Editing a minibinder against a (2Fe-2S)-binding protein

The target is a (2Fe-2S)-binding protein from Alphaproteobacteria, possibly one domain of a larger chain.

Target sequence: MSDSGWYMRFSIRVNGTVHRVEAEPDTPLLWILRDVLGLTGTKYGCGTGDCGACTVLVGSRPRRSCQLRIARLGHASIVTIEGISGAVADGVLKAWREADLSECGYCQSGQIITAIALLTTNVQPSDREIDQAFDGSICRCTAYLGIRRAVHHAANIIKR

Its site combined a helical patch bearing Trp31, Arg34 and Asp35 with a loop running from Lys43 to Cys51, flanked by Gln67, Tyr106 and Ile138. The binder, 63 residues long, faced this surface with two helices.

Starting binder sequence: SRRKELERGLAMLVRDGADMDPELAAQMIRMSLAHYGVTDPAEVRRVVETNLRLMEETRRARQ

Computed backbone of the complex, before any changes:
């Protein structure tokens, strides 16, 4: 690790709070969330963006935080699993709890974030749309029907 | 460094992902190694085996 002054100052909004962070510009957002902000609900999986474990909301869109560098965030607001709120989030959380999809629970935060992003813009997604939203999720093959059922359940909860 | 990023990520996977299906964990470890430029087959095999063993030990310790 260099003391050479490669560190820069960034302001990032995470879960509604603006944080002033000093970091190297190419530091992954994942490490900022976990190591600087102590928000450990966002997990490392593969480091390539293919597994979904590190997914957070940037703006309203799901993004792989392991692939986002702090210098590239701009002014977007970041929401992690610790900061989700509202009727969509509540419905997704209830649906995931009732579906009991967690073998170890490691991937659930990314799954929940992905489901919230989907249901925020698509209140009644088809099975194909659900599969497409979860393409690149770790448990896609083994939990395919379970994820579909959980998303539909969440959609029904939110409608009430 | 990039090697330190890899080591930090694998340690987190072992600690937080110990209950993961071993085949999935091996896949994640291989993907991480490739991303960080570790391509020597013998090193890849050694790192995968070591981390899977550590995950098993972590899982047993929590039972």
């Amino acid at each position: 690790m260099s003391d050479s002054g490669w560190y820069m100052r960034f302001s990032i909004r995470v879960n509604g709070t603006v944080h002033r962070v000093e970091a190297e510009p190419d530091t992954p957002l994942l490490w900022i969330l976990r190591d600087v902000l102590g928000l450990t609900g966002t997990k490392y999986g593969c480091g390539t963006g293919d597994c979904g474990a590190c997914t957070v909301l940037v703006g309203s869109r799901p993004r792989r935080s392991c692939q986002l560098r702090i210098a590239r965030l701009g002014h977007a607001s970041i929401v992690t699993i610790e900061g989700i709120s509202g009727a969509v989030a509540d419905g997704v959380l209830k649906a995931w709890r009732e579906a009991d999809l967690s073998e170890c629970g490691y991937c659930q935060s990314g799954q929940i974030i992905t489901a919230i992003a989907l249901l925020t813009t698509n209140v009644q997604p088809s099975d194909r749309e659900i599969d497409q939203a979860f393409d690149g999720s770790i448990c896609r093959c083994t939990a395919y029907l379970g994820i579909r059922r959980a998303v539909h359940h969440a959609a029904n909860i939110i409608k009430r | 460094s990039r090697r330190k990023e890899l080591e930090r990520g694998l340690a987190m996977l072992v600690r937080d992902g110990a209950d993961m299906d071993p085949e999935l964990a091996a896949q994640m470890i291989r993907m991480s190694l490739a991303h960080y430029g570790v391509t020597d087959p013998a090193e890849v095999r050694r790192v995968v085996e070591t981390n899977l063993r550590l995950m098993e030990e972590t899982r047993r310790a929590r039972q």

Every structure and binding effect described here was computed, not measured. Each variant was compared with the working design, the best one up to that point.

1. M31K left predicted affinity about the same. Met31, in the binder's second helix, had rested against the target's Cys46 and Asp50. Lysine kept Cys46, reached Ile138 and formed a salt bridge with Asp50. An exposed ion pair may barely repay the cost of displacing water, and the edit was not kept.

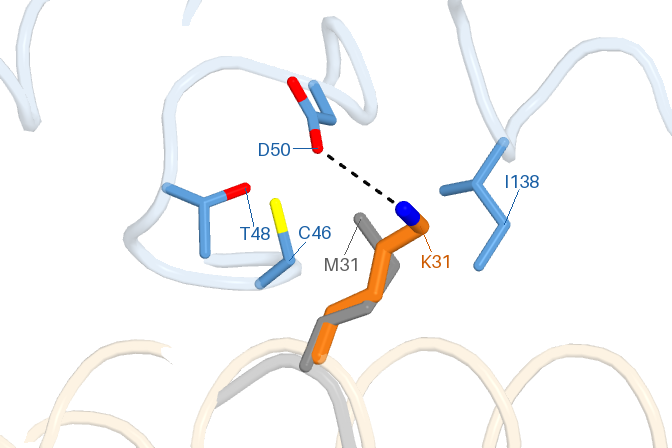
M31K near the target's Cys46, Asp50 and Ile138, with the old side chain gray, the new one orange and target residues blue. Only one of the repeated predictions is pictured each time, with dashes for its possible hydrogen bonds; the text follows the consensus of the predictions, so the two can differ.

2. With M12S, predicted affinity rose. Met12, in the first helix, had lain against the target's Trp31, Arg34 and Tyr44. Serine gave up Tyr44 but still touched Trp31 and hydrogen-bonded to Arg34, suggesting that a small polar group suited this spot beside a charged side chain. This variant became the working design.

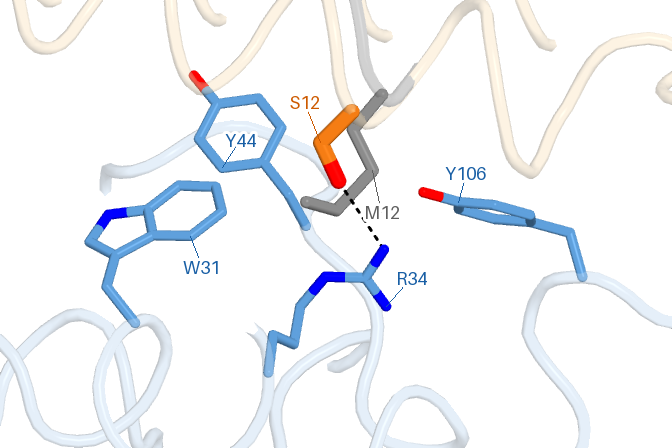
M12S with the target's Trp31, Arg34 and Tyr44.

3. G9D was predicted to bind far worse and was discarded. Gly9, in the first helix, had only grazed the target's Trp31 and Tyr44. The variant could not be placed reliably on the target, but a plausible reading is that the helix passed too close to those rings to admit a side chain.

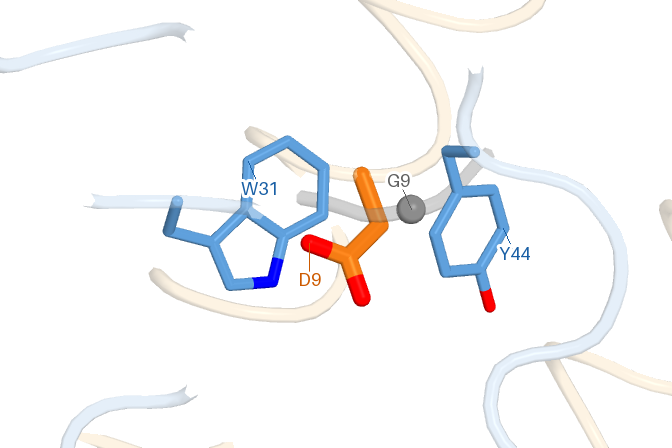
G9D beside the target's Trp31 and Tyr44.

4. R8F strengthened the modelled interaction and was carried forward. Arg8, in the first helix, had touched the target's Trp31 and formed a salt bridge with Asp35. Phenylalanine spread across Leu30, Trp31, Arg34 and Asp35, while the binder's Lys4 and Glu5 took over from Ser12 as additional contacts with Trp31. Covering this patch with a nonpolar ring was apparently worth more than the ion pair.

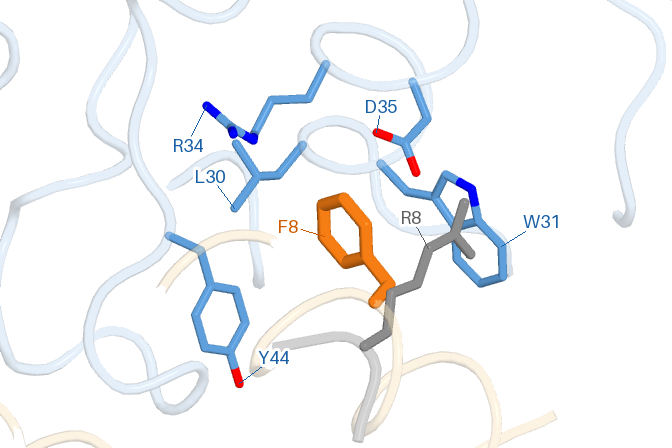
R8F with the target's Leu30, Trp31, Arg34, Asp35 and Tyr44.

5. M20L made little difference to predicted binding. Met20, in the loop between the binder's helices, had contacted the target's Cys104 and Tyr106, whereas the shorter leucine reached only Tyr106. Either hydrophobic side chain seemed adequate, and methionine stayed.

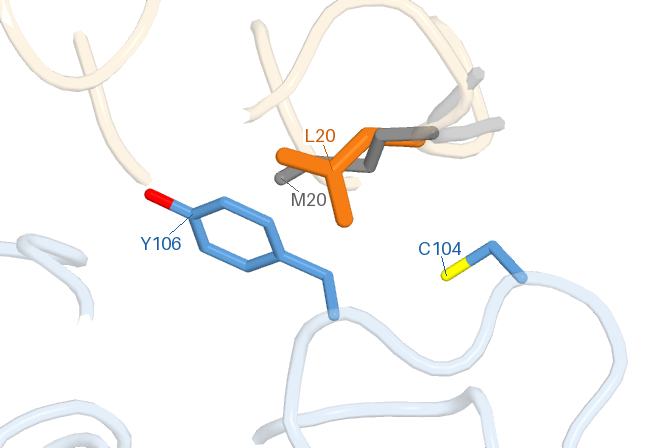
M20L near the target's Cys104 and Tyr106.

6. M28F/H35Y was superior by the score and became the working design. Both edits lay in the second helix. Met28 had touched the target's Gly45 and Cys51, and phenylalanine added Cys46, Tyr106 and Ile138. Tyr35 kept histidine's contact with the target's Thr48 and gained a hydrogen bond to Gln67. Broader nonpolar contact and a longer polar reach could each have helped, but this pair could not apportion the gain.

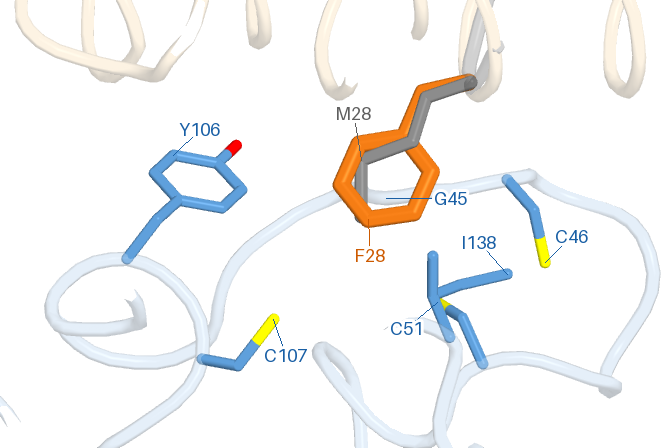
M28F with the target's Gly45, Cys46, Cys51, Tyr106 and Ile138.

7. For L13F/F28M, predicted affinity fell sharply, and neither edit was kept. Leu13, in the first helix, had bridged the target's Tyr44 and Tyr106, but phenylalanine touched only Tyr106. Of the target residues around Phe28, methionine retained just Cys51. The hydrogen bond from the binder's Ser12 to the target's Arg34 also disappeared. Packing thinned at both edited positions, so neither alone could be blamed.

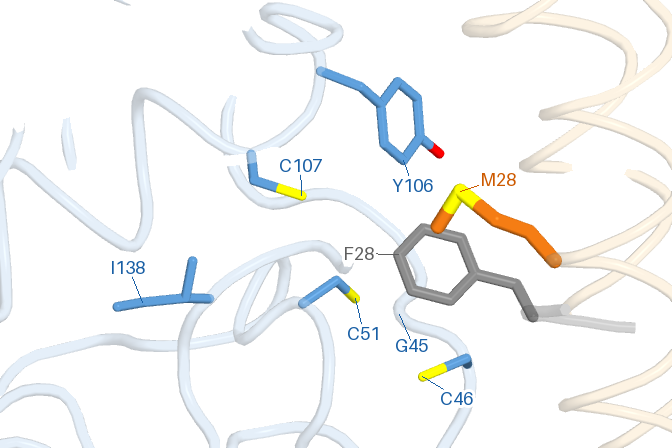
F28M with the target's Gly45, Cys46, Cys51, Tyr106 and Ile138.

8. Y35L was predicted to destabilize the complex severely, so tyrosine stayed. Leucine still met the target's Thr48 and also touched Gly47, but it could not replace the hydrogen bond to Gln67. The tyrosine's reach and hydroxyl probably supplied something that nonpolar contact alone did not.

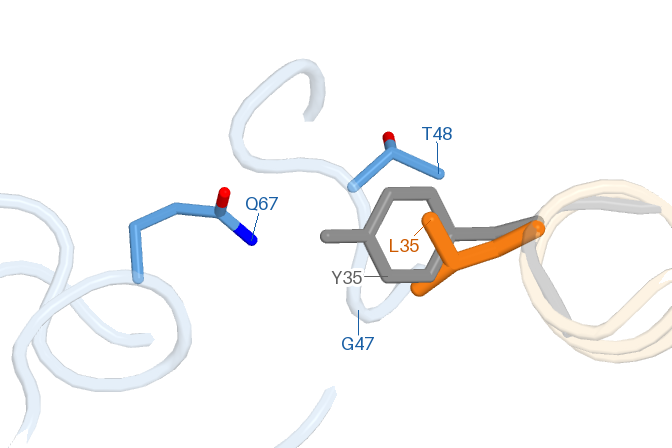
Y35L near the target's Gly47, Thr48 and Gln67.

9. F8A/Y36V weakened the modelled interaction and was set aside. Phe8 had covered the target's Leu30, Trp31, Arg34, Asp35 and Tyr44, of which alanine kept only Trp31. Tyr36, in the second helix, had brushed the target's Tyr44, and valine made no lasting contact. Losing the ring at position 8 seemed the likelier cause, although the edits were not separated.

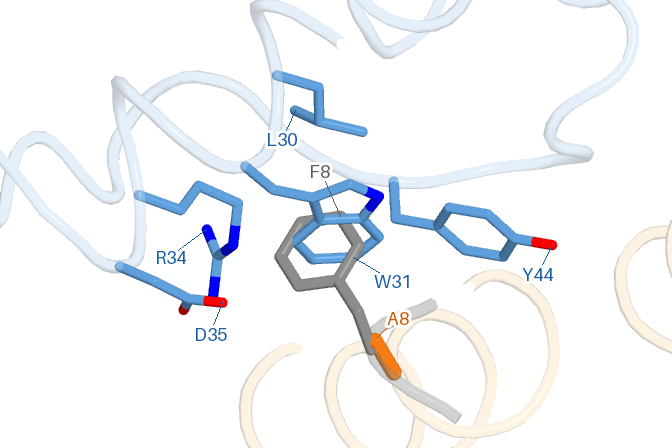
F8A with the target's Leu30, Trp31, Arg34, Asp35 and Tyr44.

10. D16Q brought a large fall in predicted affinity and was rejected. Asp16, in the first helix, had formed salt bridges with the target's Arg34 and Lys43. With neutral, longer glutamine, no dependable binding arrangement emerged. This suggested that a negative charge between those basic residues helped anchor the binder.

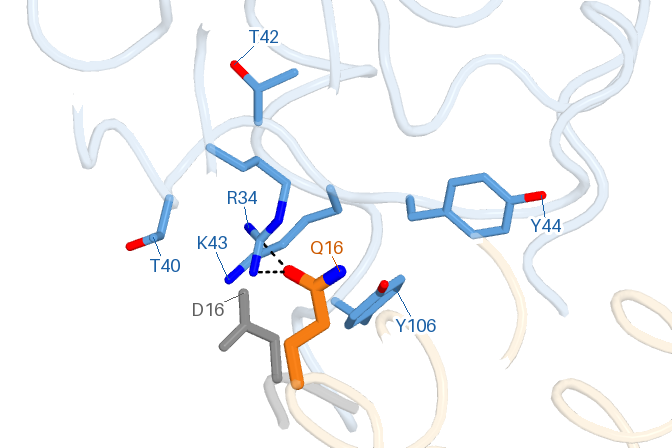
D16Q near the target's Arg34, Lys43 and Tyr44.

11. R15G scored about level with the working design and was not adopted. Arg15, in the first helix, had paired with the target's Asp35 while sitting near the like-charged Arg34. Glycine removed both the attraction and the repulsion, which may have roughly cancelled.

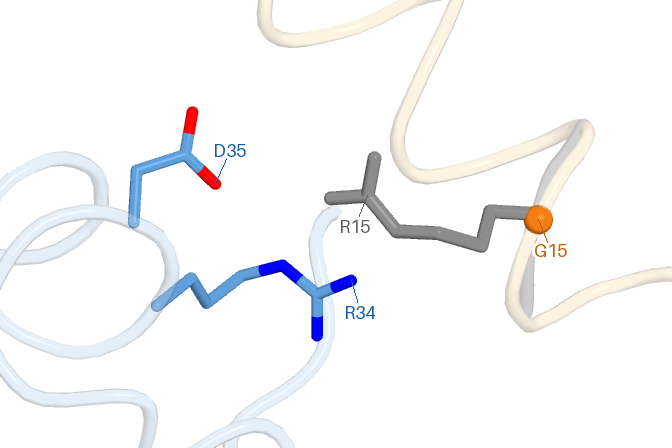
R15G beside the target's Arg34 and Asp35.

12. G9S was far inferior by the score, and glycine remained. Gly9 had been in faint contact with the target's Tyr44, and the serine variant, like the aspartate one, had no trustworthy placement. Since even a small neutral side chain was so costly, lack of room explained both results better than charge did.

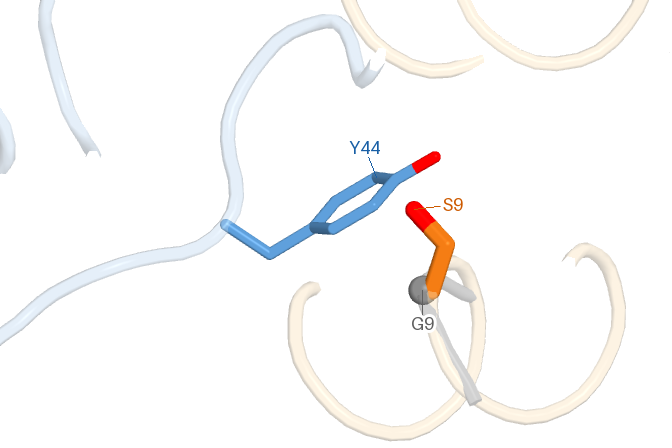
G9S, overlaid on the earlier design's pose, beside the target's Tyr44.

13. With F8Y, the modelled interaction became much weaker, and the edit was dropped. Tyrosine hydrogen-bonded to the target's Asp35 and still touched Trp31, but lost Leu30, Arg34 and Tyr44. The binder's Ser12 also lost its bond to Arg34, and its Asp16 lost the bridge to Lys43. Accommodating the hydroxyl may have shifted the ring and its helix, so a new hydrogen bond came at the expense of established interactions.

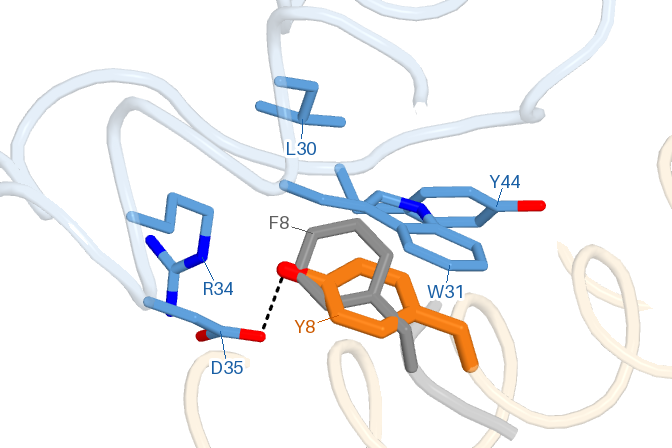
F8Y with the target's Leu30, Trp31, Arg34, Asp35 and Tyr44.

14. S1P left predicted binding essentially unchanged. Ser1, at the binder's amino terminus, had scarcely reached the target's Glu24, and proline made no persistent contact. The position appeared peripheral, and serine was retained.

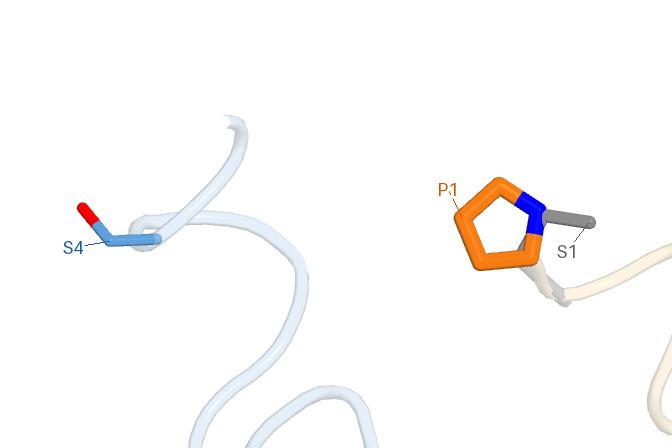
S1P near the target's Ser4.

15. F8R/M31K was predicted to bind much worse and was not kept. Arg8 regained its salt bridge with the target's Asp35 and touched Trp31, but lacked the ring's contacts with Leu30, Arg34 and Tyr44. Lys31 preserved methionine's contacts and formed a salt bridge with the target's Asp50. Because M31K alone had been neutral in the starting design and R8F had helped, position 8 probably accounted for most of the loss.

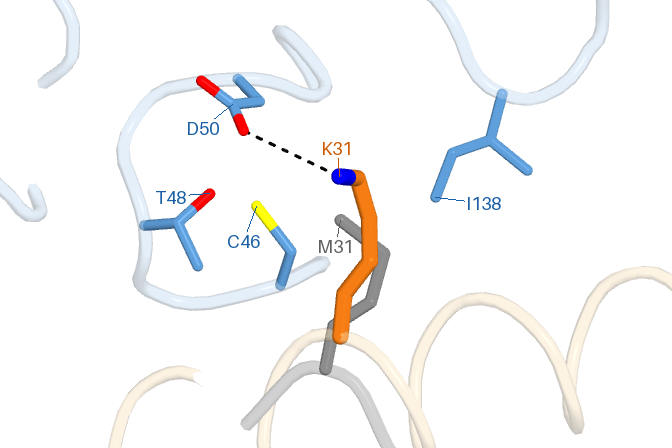
M31K with the target's Cys46, Asp50 and Ile138.

16. F28H lowered predicted affinity steeply, so phenylalanine stayed. Histidine hydrogen-bonded to the backbone of the target's Gly45 and kept Cys51 and Ile138, but lost Cys46 and Tyr106. The backbone-to-backbone hydrogen bond between the binder's Ser32 and the target's Cys46 vanished too. A smaller, polar ring seemed a poor fit for this largely nonpolar surface.

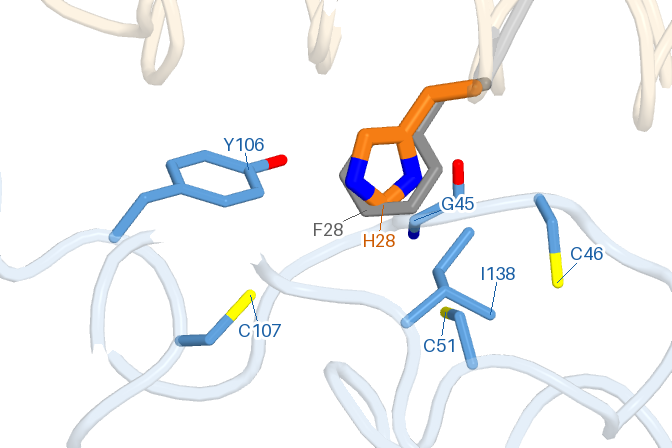
F28H with the target's Gly45, Cys46, Cys51, Tyr106 and Ile138.

17. Y36F had no appreciable effect on predicted affinity and was not carried forward. Both rings merely skimmed the target's Tyr44, so the hydroxyl at binder position 36 appeared dispensable.

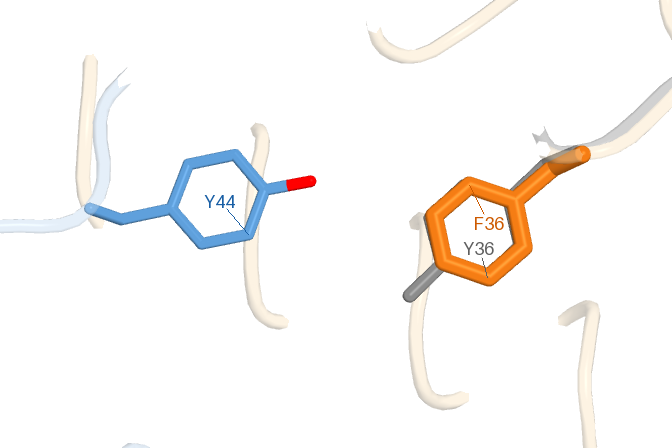
Y36F beside the target's Tyr44.

18. F8I/S32L was predicted to destabilize the complex greatly and was discarded. It removed the broadly contacting Phe8 ring along with Ser32, which had hydrogen-bonded from the second helix to the target's Tyr44 and the backbone of Cys46. The variant's position on the target was too uncertain to read contacts from. Isoleucine may have covered the patch poorly, or leucine may have crowded the loop while removing a hydroxyl, or both.

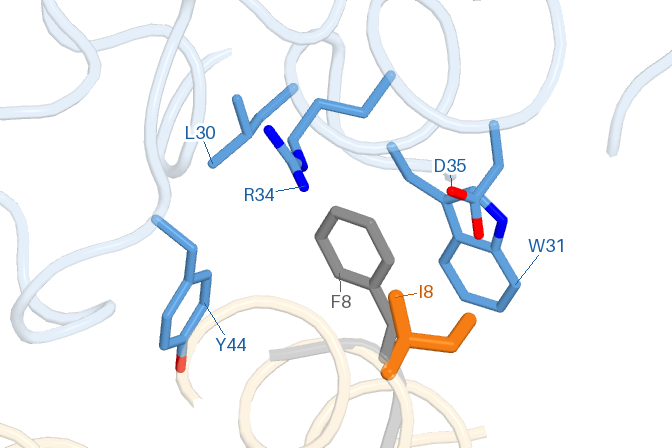
F8I, overlaid on the earlier design's pose, with the target's Leu30, Trp31, Arg34, Asp35 and Tyr44.

The best design overall was variant 6, carrying R8F/M12S/M28F/H35Y. It was predicted to bind far better than the starting design, and its interface was modelled with confidence.

Final binder sequence: SRRKELEFGLASLVRDGADMDPELAAQFIRMSLAYYGVTDPAEVRRVVETNLRLMEETRRARQ

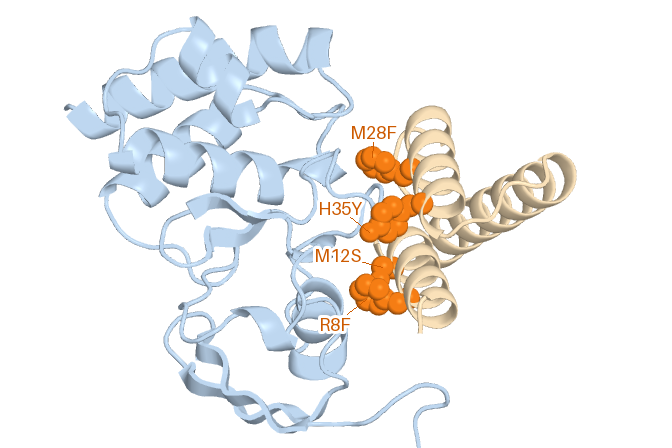
The final complex, with the target pale blue, the binder pale orange and side chains that differ from the start shown as orange spheres.

Against this target, the predictions favored phenylalanine at binder position 8, over the Trp31 patch, and at position 28, between the Gly45 to Cys51 loop, Tyr106 and Ile138. Around these rings they favored well-placed polar groups on the binder: Ser12 toward the target's Arg34, Asp16 between Arg34 and Lys43, and Tyr35 reaching Gln67. The binder's Leu13 and Ser32 also made interface contacts worth preserving, though each was changed only alongside another edit. Binder positions 1, 15, 20, 31 and 36 tolerated the single substitutions tried.

The predictions argued against adding a side chain at binder position 9, removing the charge at 16, putting leucine at 35, or making the rings at 8 and 28 more polar. An added salt bridge or hydrogen bond did not ensure a predicted gain, especially when it displaced broad nonpolar contact.